Fitting a nanobody to the helical face of a PTS IIA subunit

The site on PTS cellobiose transporter subunit IIA posed a problem of mixed chemistry. Its helices set acidic and basic side chains among exposed hydrophobic ones, so a binder had to cover nonpolar surface while finding partners for the charges it buried. All structures and outcomes described here came from model predictions, and none from experiment.

Target sequence: MSKVERLSEVAMKIITCAGLAKSNYLLALEDAKKGNMEEAHKKLQEGSDVFSEAHHIHASALSDEMKQLEPQVTLLLVHAEDQLMNAETIKILVQELMEIHQPQ

Starting nanobody: QVQLQESGGGLVQPGGSLRLSCAASGFTSGIRWMYWVRQAPGEGREWVSVIYVKHGATYYADSVKGRFTIARDNVKNTLYLLMDSLKSDDTAVYYCAADIRISGDYYDEKHWGQGTQVTVSS

Backbone model:
Amino acid sequence: MSKVERLSEVAMKIITCAGLAKSNYLLALEDAKKGNMEEAHKKLQEGSDVFSEAHHIHASALSDEMKQLEPQVTLLLVHAEDQLMNAETIKILVQELMEIHQPQ
Amino acid sequence: QVQLQESGGGLVQPGGSLRLSCAASGFTSGIRWMYWVRQAPGEGREWVSVIYVKHGATYYADSVKGRFTIARDNVKNTLYLLMDSLKSDDTAVYYCAADIRISGDYYDEKHWGQGTQVTVSS
């Protein structure tokens, strides 16, 4: 496989998992707004598990880059990076918003 | 070992539809990701779509988004690509691929099918 083909695969997988993680985080917030806190925390955990797959794929790609001693960058991979950061940011905000909706 | 066998290719007019199938046999319990990849004559390979088996999450290349649908039948271990609104640019050999993890290792092995020809021509 060419370098571009390989890096595109890495990027697609990261984008896929980051998107699924974001969807789970947003659904967790919807459950919290309805007072369904147990289901909200379950969805938050499911999102985190999927995000961990994206993180593992990213870590493997970084390790491969270090072995090759040359930059491994494509525009699609840069997009995958922004999706990772976006998912992490959404998780943080959802956790804070869930605390606001948690019964006291 | 895993064996991947594509089918369903053929000749179709622009605007038409096809369904590709990829039957997986052998050691299928380790499949984590499945893919459709295409290669037009004289071109490099293009990732078309991917599915994350554990969660069912999917991704589509922009060139096929909204027209193609990837799906998997877990009972039959068969991957599908439903192709609608086909264009001449979709003419290619379509390959099925799968990433397989054995024994829970961090690293996956990629397995490829032999490909099926799709031709979109008026």
């Amino acid at each position: 496989m060419s370098k571009v083909e390989r890096l595109s695969e890495v990027a697609m997988k990261i984008i896929t998992c980051a998107g699924l993680a974001k969807s789970n985080y947003l659904l967790a917030l919807e459950d919290a707004k309805k007072g369904n806190m147990e289901e909200a925390h379950k969805k938050l955990q499911e999102g985190s598990d999927v995000f961990s797959e994206a993180h593992h794929i990213h870590a493997s790609a970084l390790s491969d880059e270090m072995k090759q001693l040359e930059p491994q960058v494509t525009l699609l991979l840069v997009h995958a990076e922004d999706q990772l950061m976006n998912a992490e940011t959404i998780k943080i905000l959802v956790q804070e918003l869930m605390e606001i909706h948690q019964p006291q | 070992q895993v064996q991947l066998q594509e089918s369903g290719g053929g000749l179709v007019q622009p605007g038409g539809s096809l369904r590709l199938s990829c039957a997986a046999s052998g050691f299928t319990s380790g499949i984590r990701w499945m893919y459709w990849v295409r290669q037009a004559p004289g071109e490099g390979r293009e990732w078309v779509s991917v599915i994350y088996v554990k969660h069912g999450a999917t991704y589509y290349a922009d060139s096929v988004k909204g027209r193609f649908t990837i799906a998997r039948d877990n009972v039959k271990n068969t991957l599908y690509l439903l192709m609608d609104s086909l264009k001449s640019d979709d003419t290619a050999v379509y390959y099925c691929a799968a990433d397989i993890r054995i024994s829970g290792d961090y690293y996956d092995e990629k397995h490829w099918g032999q490909g099926t020809q799709v031709t979109v021509s008026s």

Numbering runs sequentially along each chain, without an antibody scheme. At the start, binder Tyr35, Asp99 and Lys110 surrounded the target's Glu9 and Lys13, while framework Arg45 and Trp47 engaged target Glu5. CDR2 covered target Met12, Ile15 and Leu20, and binder Arg32 paired with target Glu53. Each mutant was built on, and compared with, the best design so far, the incumbent.

W33K+K110R was predicted to destabilize the complex. In CDR1, Trp33 had lain across target Lys13, Thr16, Cys17 and Ile57. A lysine would give up that broad ring and bring positive charge near Lys13, a plausible cost, although the mutant could not be placed reliably.

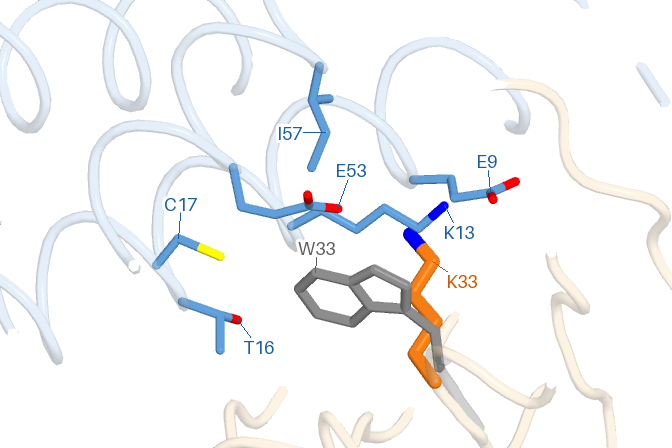
W33K laid onto the incumbent's pose, with the old side chain gray, the new one orange and target residues, including Lys13, Thr16, Cys17 and Ile57, blue. Here and below, any dashes link polar atoms that lie close in one sampled model; the description keeps to bonds found in a majority of the models.

Y35L+D99W was far inferior by the score. Tyr35 in CDR1 had hydrogen bonded to target Glu9 and Lys13, and Asp99 in CDR3 had formed a salt bridge with that lysine. Neither replacement could be expected to reproduce this network, and no dependable binding geometry emerged.

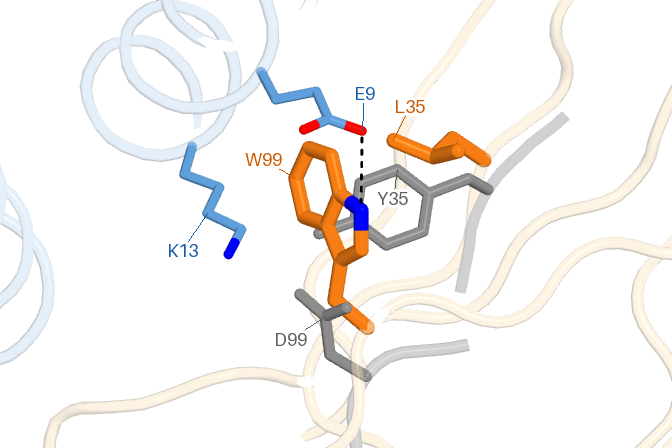
Y35L+D99W beside target Glu9 and Lys13.

Y52R+Y59A left predicted stability about unchanged, so the incumbent stayed. In CDR2, Arg52 gained a salt bridge to target Glu53 but lost the tyrosine's contact with Cys17, while Ala59 touched target Thr16 instead of Met12 and Ile15. Binder Val50 now reached Met12, and binder Tyr106 left target His56. Gains and losses may have cancelled.

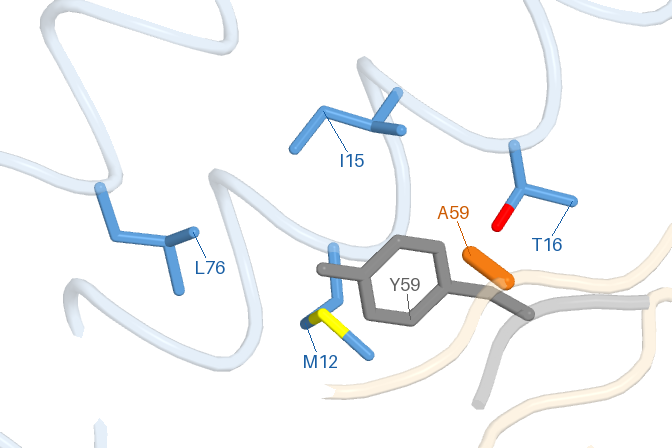
Y59A among target Met12, Ile15, Thr16 and Leu76.

Y59H+K110N came out inferior by the score, with an uncertain pose. Histidine offered target Met12 and Ile15 a smaller, more polar ring, and asparagine lacked the charge with which Lys110 in CDR3 had paired with target Glu9. Either change could have been responsible.

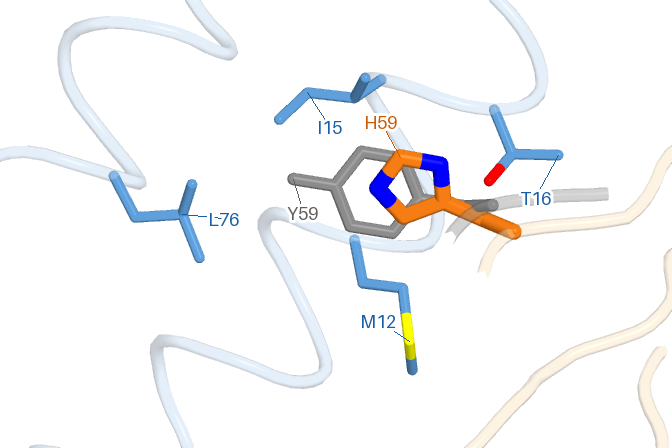
Y59H near target Met12, Ile15 and Thr16.

R32F+K110R was about level with the incumbent and was not kept. Arg110 preserved the salt bridge to target Glu9. Phe32 in CDR1 only grazed target Glu53, but binder Arg101 took over the pairing with that acid, perhaps compensating. Framework Arg45, meanwhile, lost its hold on target Glu5.

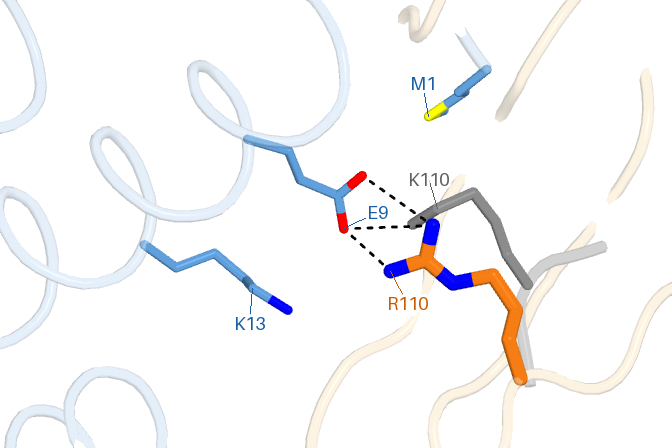
K110R with target Met1, Glu9 and Lys13.

For A57R+Y59W, the prediction was a destabilized complex. Ala57 in CDR2 had rested against target Leu20, and Tyr59 against Met12 and Ile15. Enlarging both side chains may have crowded this nonpolar stretch, though there was no trustworthy structure to confirm it.

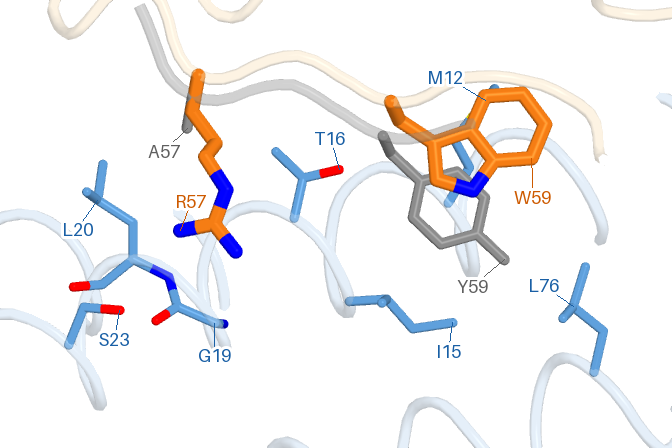
A57R+Y59W along target Met12, Ile15, Thr16, Gly19 and Leu20.

D105Y+K110D was predicted to destabilize the complex severely. Binder Asp105 had made no lasting contact, so suspicion fell on the charge reversal, which replaced the partner of target Glu9 with another acid. The mutant's own contacts remained unresolved.

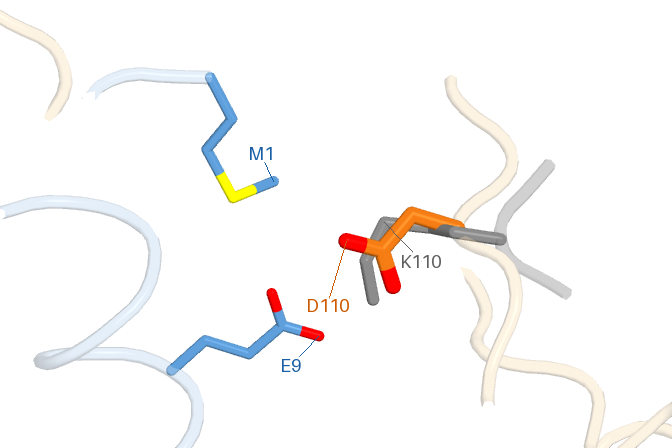
K110D near target Met1 and Glu9.

D108S+K110D was also far inferior by the score and found no settled pose. Binder Asp108 had no steady target partner, and removing its negative charge did not rescue the reversal. That suggested a local problem opposite target Glu9.

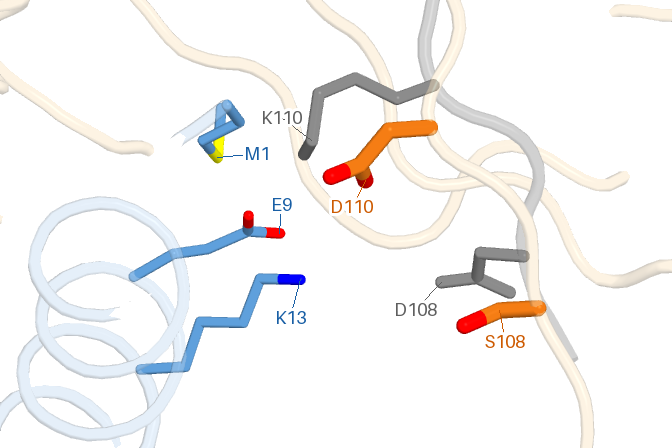
D108S+K110D with target Met1, Glu9 and Lys13.

D99Q+K110R brought a large predicted destabilization and no reliable geometry. Since Arg110 had been tolerated alongside Phe32, Gln99 was the likelier cause. Although Asp99 sat close to the like charge of target Glu9, its salt bridge to Lys13 apparently outweighed that repulsion.

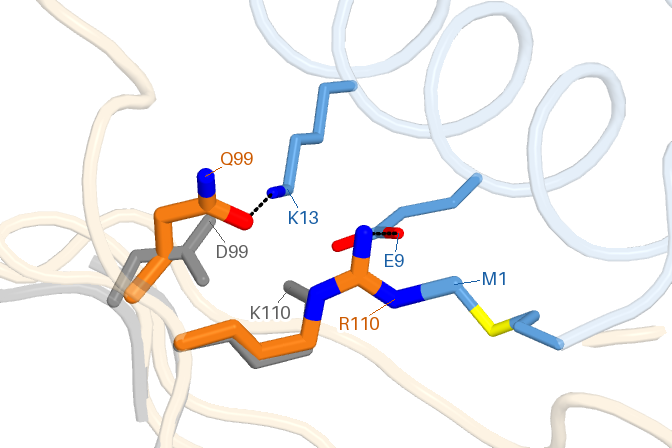
D99Q+K110R facing target Met1, Glu9 and Lys13.

By the score, Y35L+Y106W was far inferior. Leucine could not supply the tyrosine's hydrogen bonds to target Glu9 and Lys13, and tryptophan enlarged a CDR3 residue that had leaned on target His56. The pose was indeterminate, but both Leu35 mutants had now fared badly.

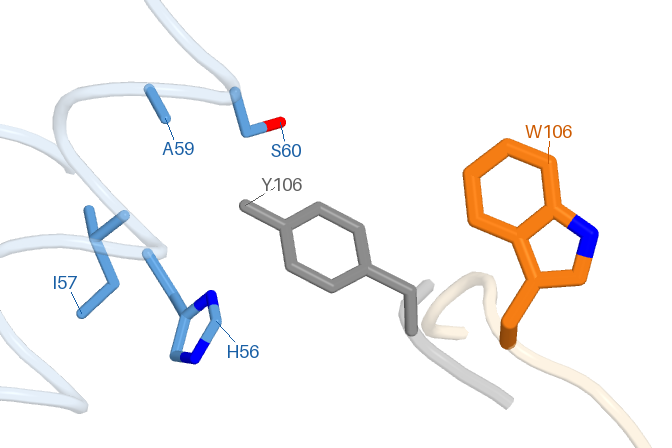
Y106W laid onto the incumbent's pose near target His56, Ile57, Ala59 and Ser60.

Y52R+Y59T was predicted to stabilize the complex and became the incumbent. Arg52 again paired with target Glu53. Thr59 kept contact with target Met12 and Ile15 and added hydrogen bonds to the side chain and backbone of Thr16. Binder Val50 replaced Trp47 against Met12, while contacts with target Val50 and His56 lapsed. This mutant differed from Y52R+Y59A only at position 59, so threonine accounted for the advantage over alanine, probably by combining a methyl group for packing with a short-reaching hydroxyl.

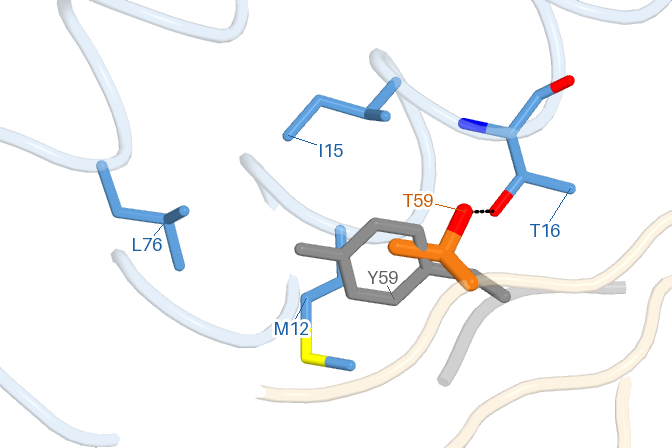
Y59T among target Met12, Ile15, Thr16 and Leu76.

On this background, T58K+D99I was far inferior by the score. Thr58 in CDR2 had merely brushed target Thr16, whereas Asp99 had paired with Lys13. A hydrophobic residue beside that charge seemed the greater liability, although no firm pose was obtained.

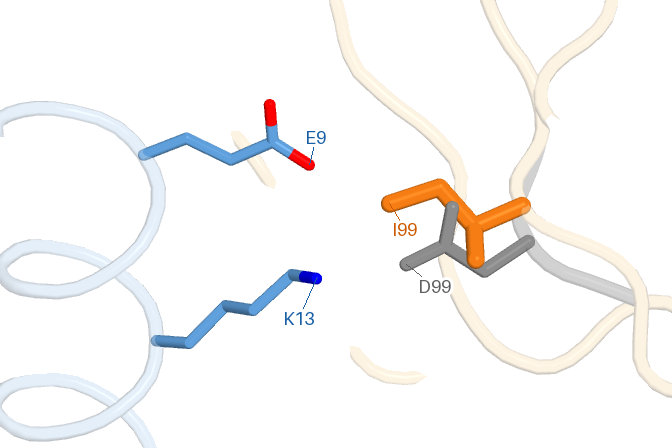
D99I beside target Glu9 and Lys13.

R32Y+H55I was predicted to destabilize the complex greatly. Ile55 in CDR2 retained the histidine's contact with target Leu20, but Tyr32 lost the salt bridge to Glu53 and found no steady partner. Unlike in the Phe32 mutant, no new arginine stepped in, which may explain the difference.

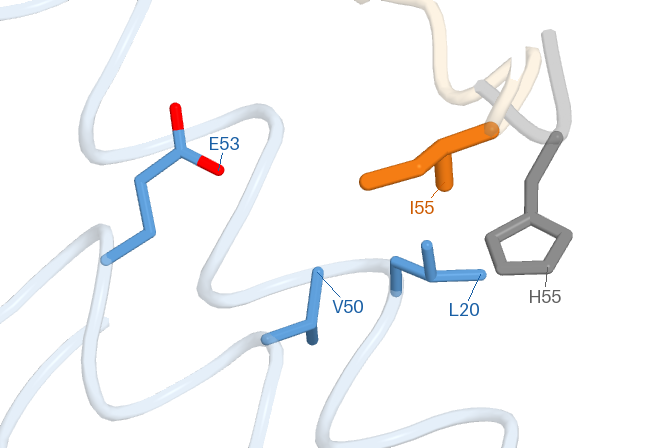
H55I near target Leu20, Val50 and Glu53.

R32Y+T59Y proved inferior by the score. Tyr32 scarcely reached target Glu53, and restoring Tyr59 removed the hydrogen bonds to target Thr16. Binder Trp47 and Tyr106 recovered their packing against Met12 and His56, respectively, evidently without making up the loss.

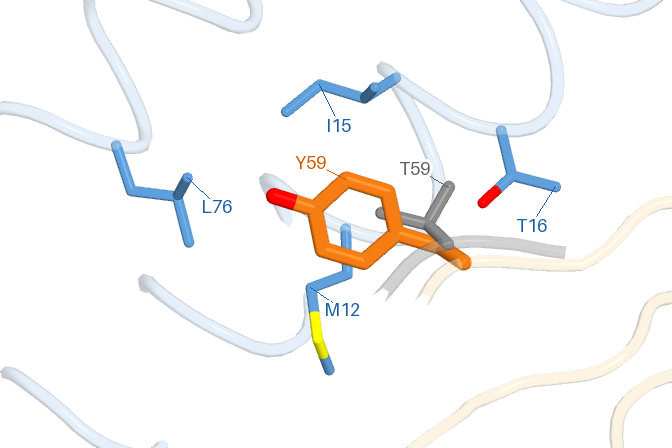
T59Y with target Met12, Ile15, Thr16 and Leu76.

With T59Y+K110D, the predicted destabilization was large. The hydrogen bonds to target Thr16 disappeared, and Asp110 lay near target Glu9, acid against acid. The nanobody shifted, and its Arg32 parted from target Glu53. This supported the repulsion suspected in the earlier Asp110 mutants.

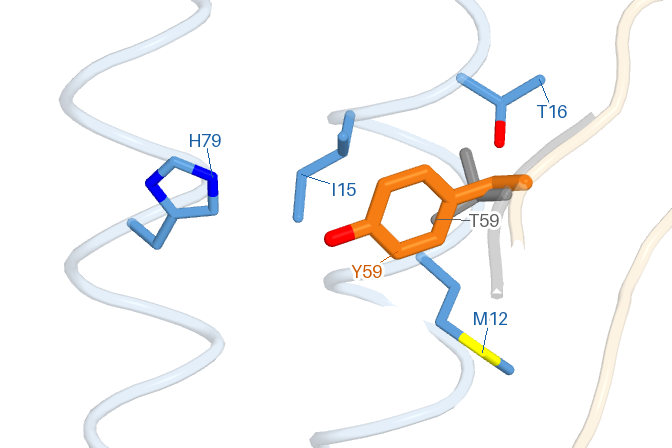
T59Y with target Met12, Ile15, Thr16 and His79.

V50L+D99I was far inferior by the score and could not be positioned with confidence. Leucine added bulk where binder Val50 had met target Met12, and isoleucine again removed the countercharge to target Lys13. The latter matched the other losses of Asp99, leaving the effect of Leu50 unknown.

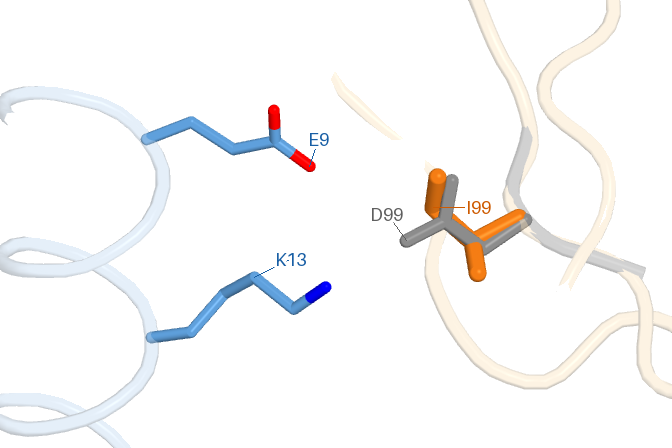
D99I laid onto the incumbent's pose beside target Glu9 and Lys13.

H55Y+Y106R was superior by the score, and both substitutions were carried forward. Tyr55 spanned target Leu20 and Val50, where the incumbent's histidine had reached only Leu20, though binder Thr59 lost touch with Ile15. The larger ring plausibly covered the patch better. Position 106 made no steady contact before or after, so contacts could not explain any contribution from Arg106.

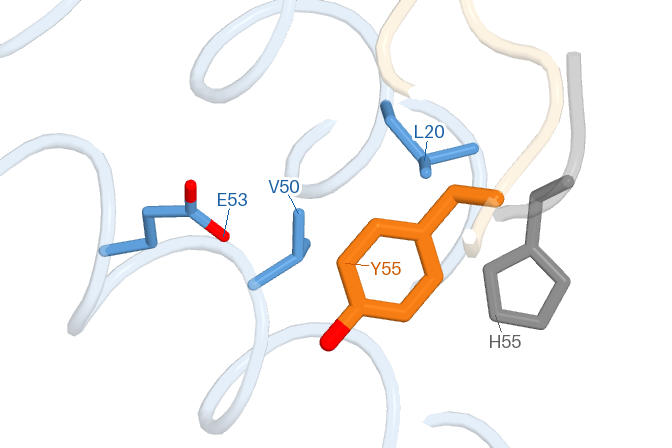
H55Y near target Leu20, Val50 and Glu53.

R32Y+R52G was predicted to destabilize the complex sharply. Both binder arginines had formed salt bridges with target Glu53, and neither replacement carried a charge. Losing them together probably released that end of the interface, consistent with the lack of a well-defined pose.

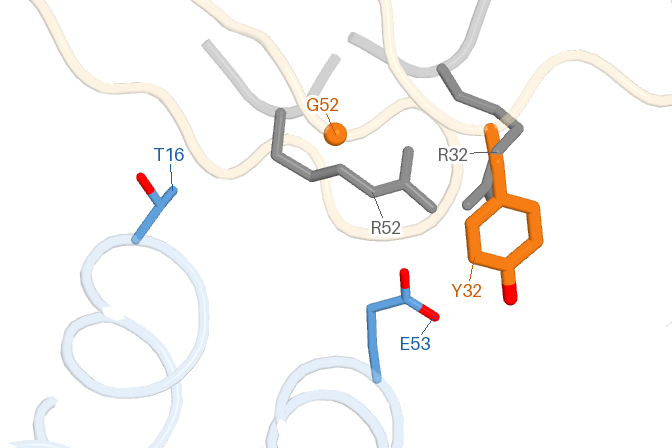
R32Y+R52G with target Thr16 and Glu53.

The best design overall therefore carried Y52R+H55Y+Y59T+Y106R. It was far superior to the start by the score, and its interface was predicted with confidence.

Final nanobody: QVQLQESGGGLVQPGGSLRLSCAASGFTSGIRWMYWVRQAPGEGREWVSVIRVKYGATTYADSVKGRFTIARDNVKNTLYLLMDSLKSDDTAVYYCAADIRISGDRYDEKHWGQGTQVTVSS

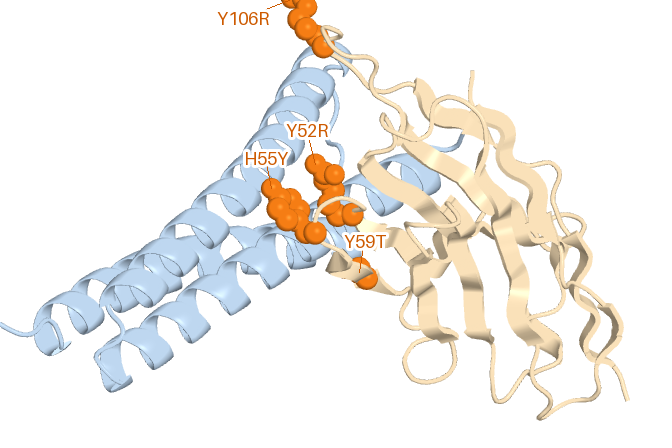
The whole final complex, with the target pale blue, the binder pale orange and the side chains that differ from the start as orange spheres.

The predictions favored a binder that answered the charges at both ends of the site. Target Glu9 and Lys13 were best served by a hydrogen-bonding Tyr35, an acidic Asp99 and a positive residue at 110, with framework Arg45 and Trp47 alongside at target Glu5. Target Glu53 was best matched by arginines at 32 and 52. Across the less polar surface, the preferred design had a broad ring at 33, small nonpolar residues at 50 and 57, a tyrosine at 55 over target Leu20 and Val50, and a threonine at 59 bonding to target Thr16.

The predictions disfavored an acid at binder position 110, neutral replacements for Asp99, leucine at 35, lysine at 33, added bulk at 57 and 59 together, and removal of a salt bridge to Glu53 without a substitute. Because substitutions came in pairs, the firmest of these lessons were those that recurred: keep the polar network around target Glu9 and Lys13, and keep positive charge on hand for target Glu53.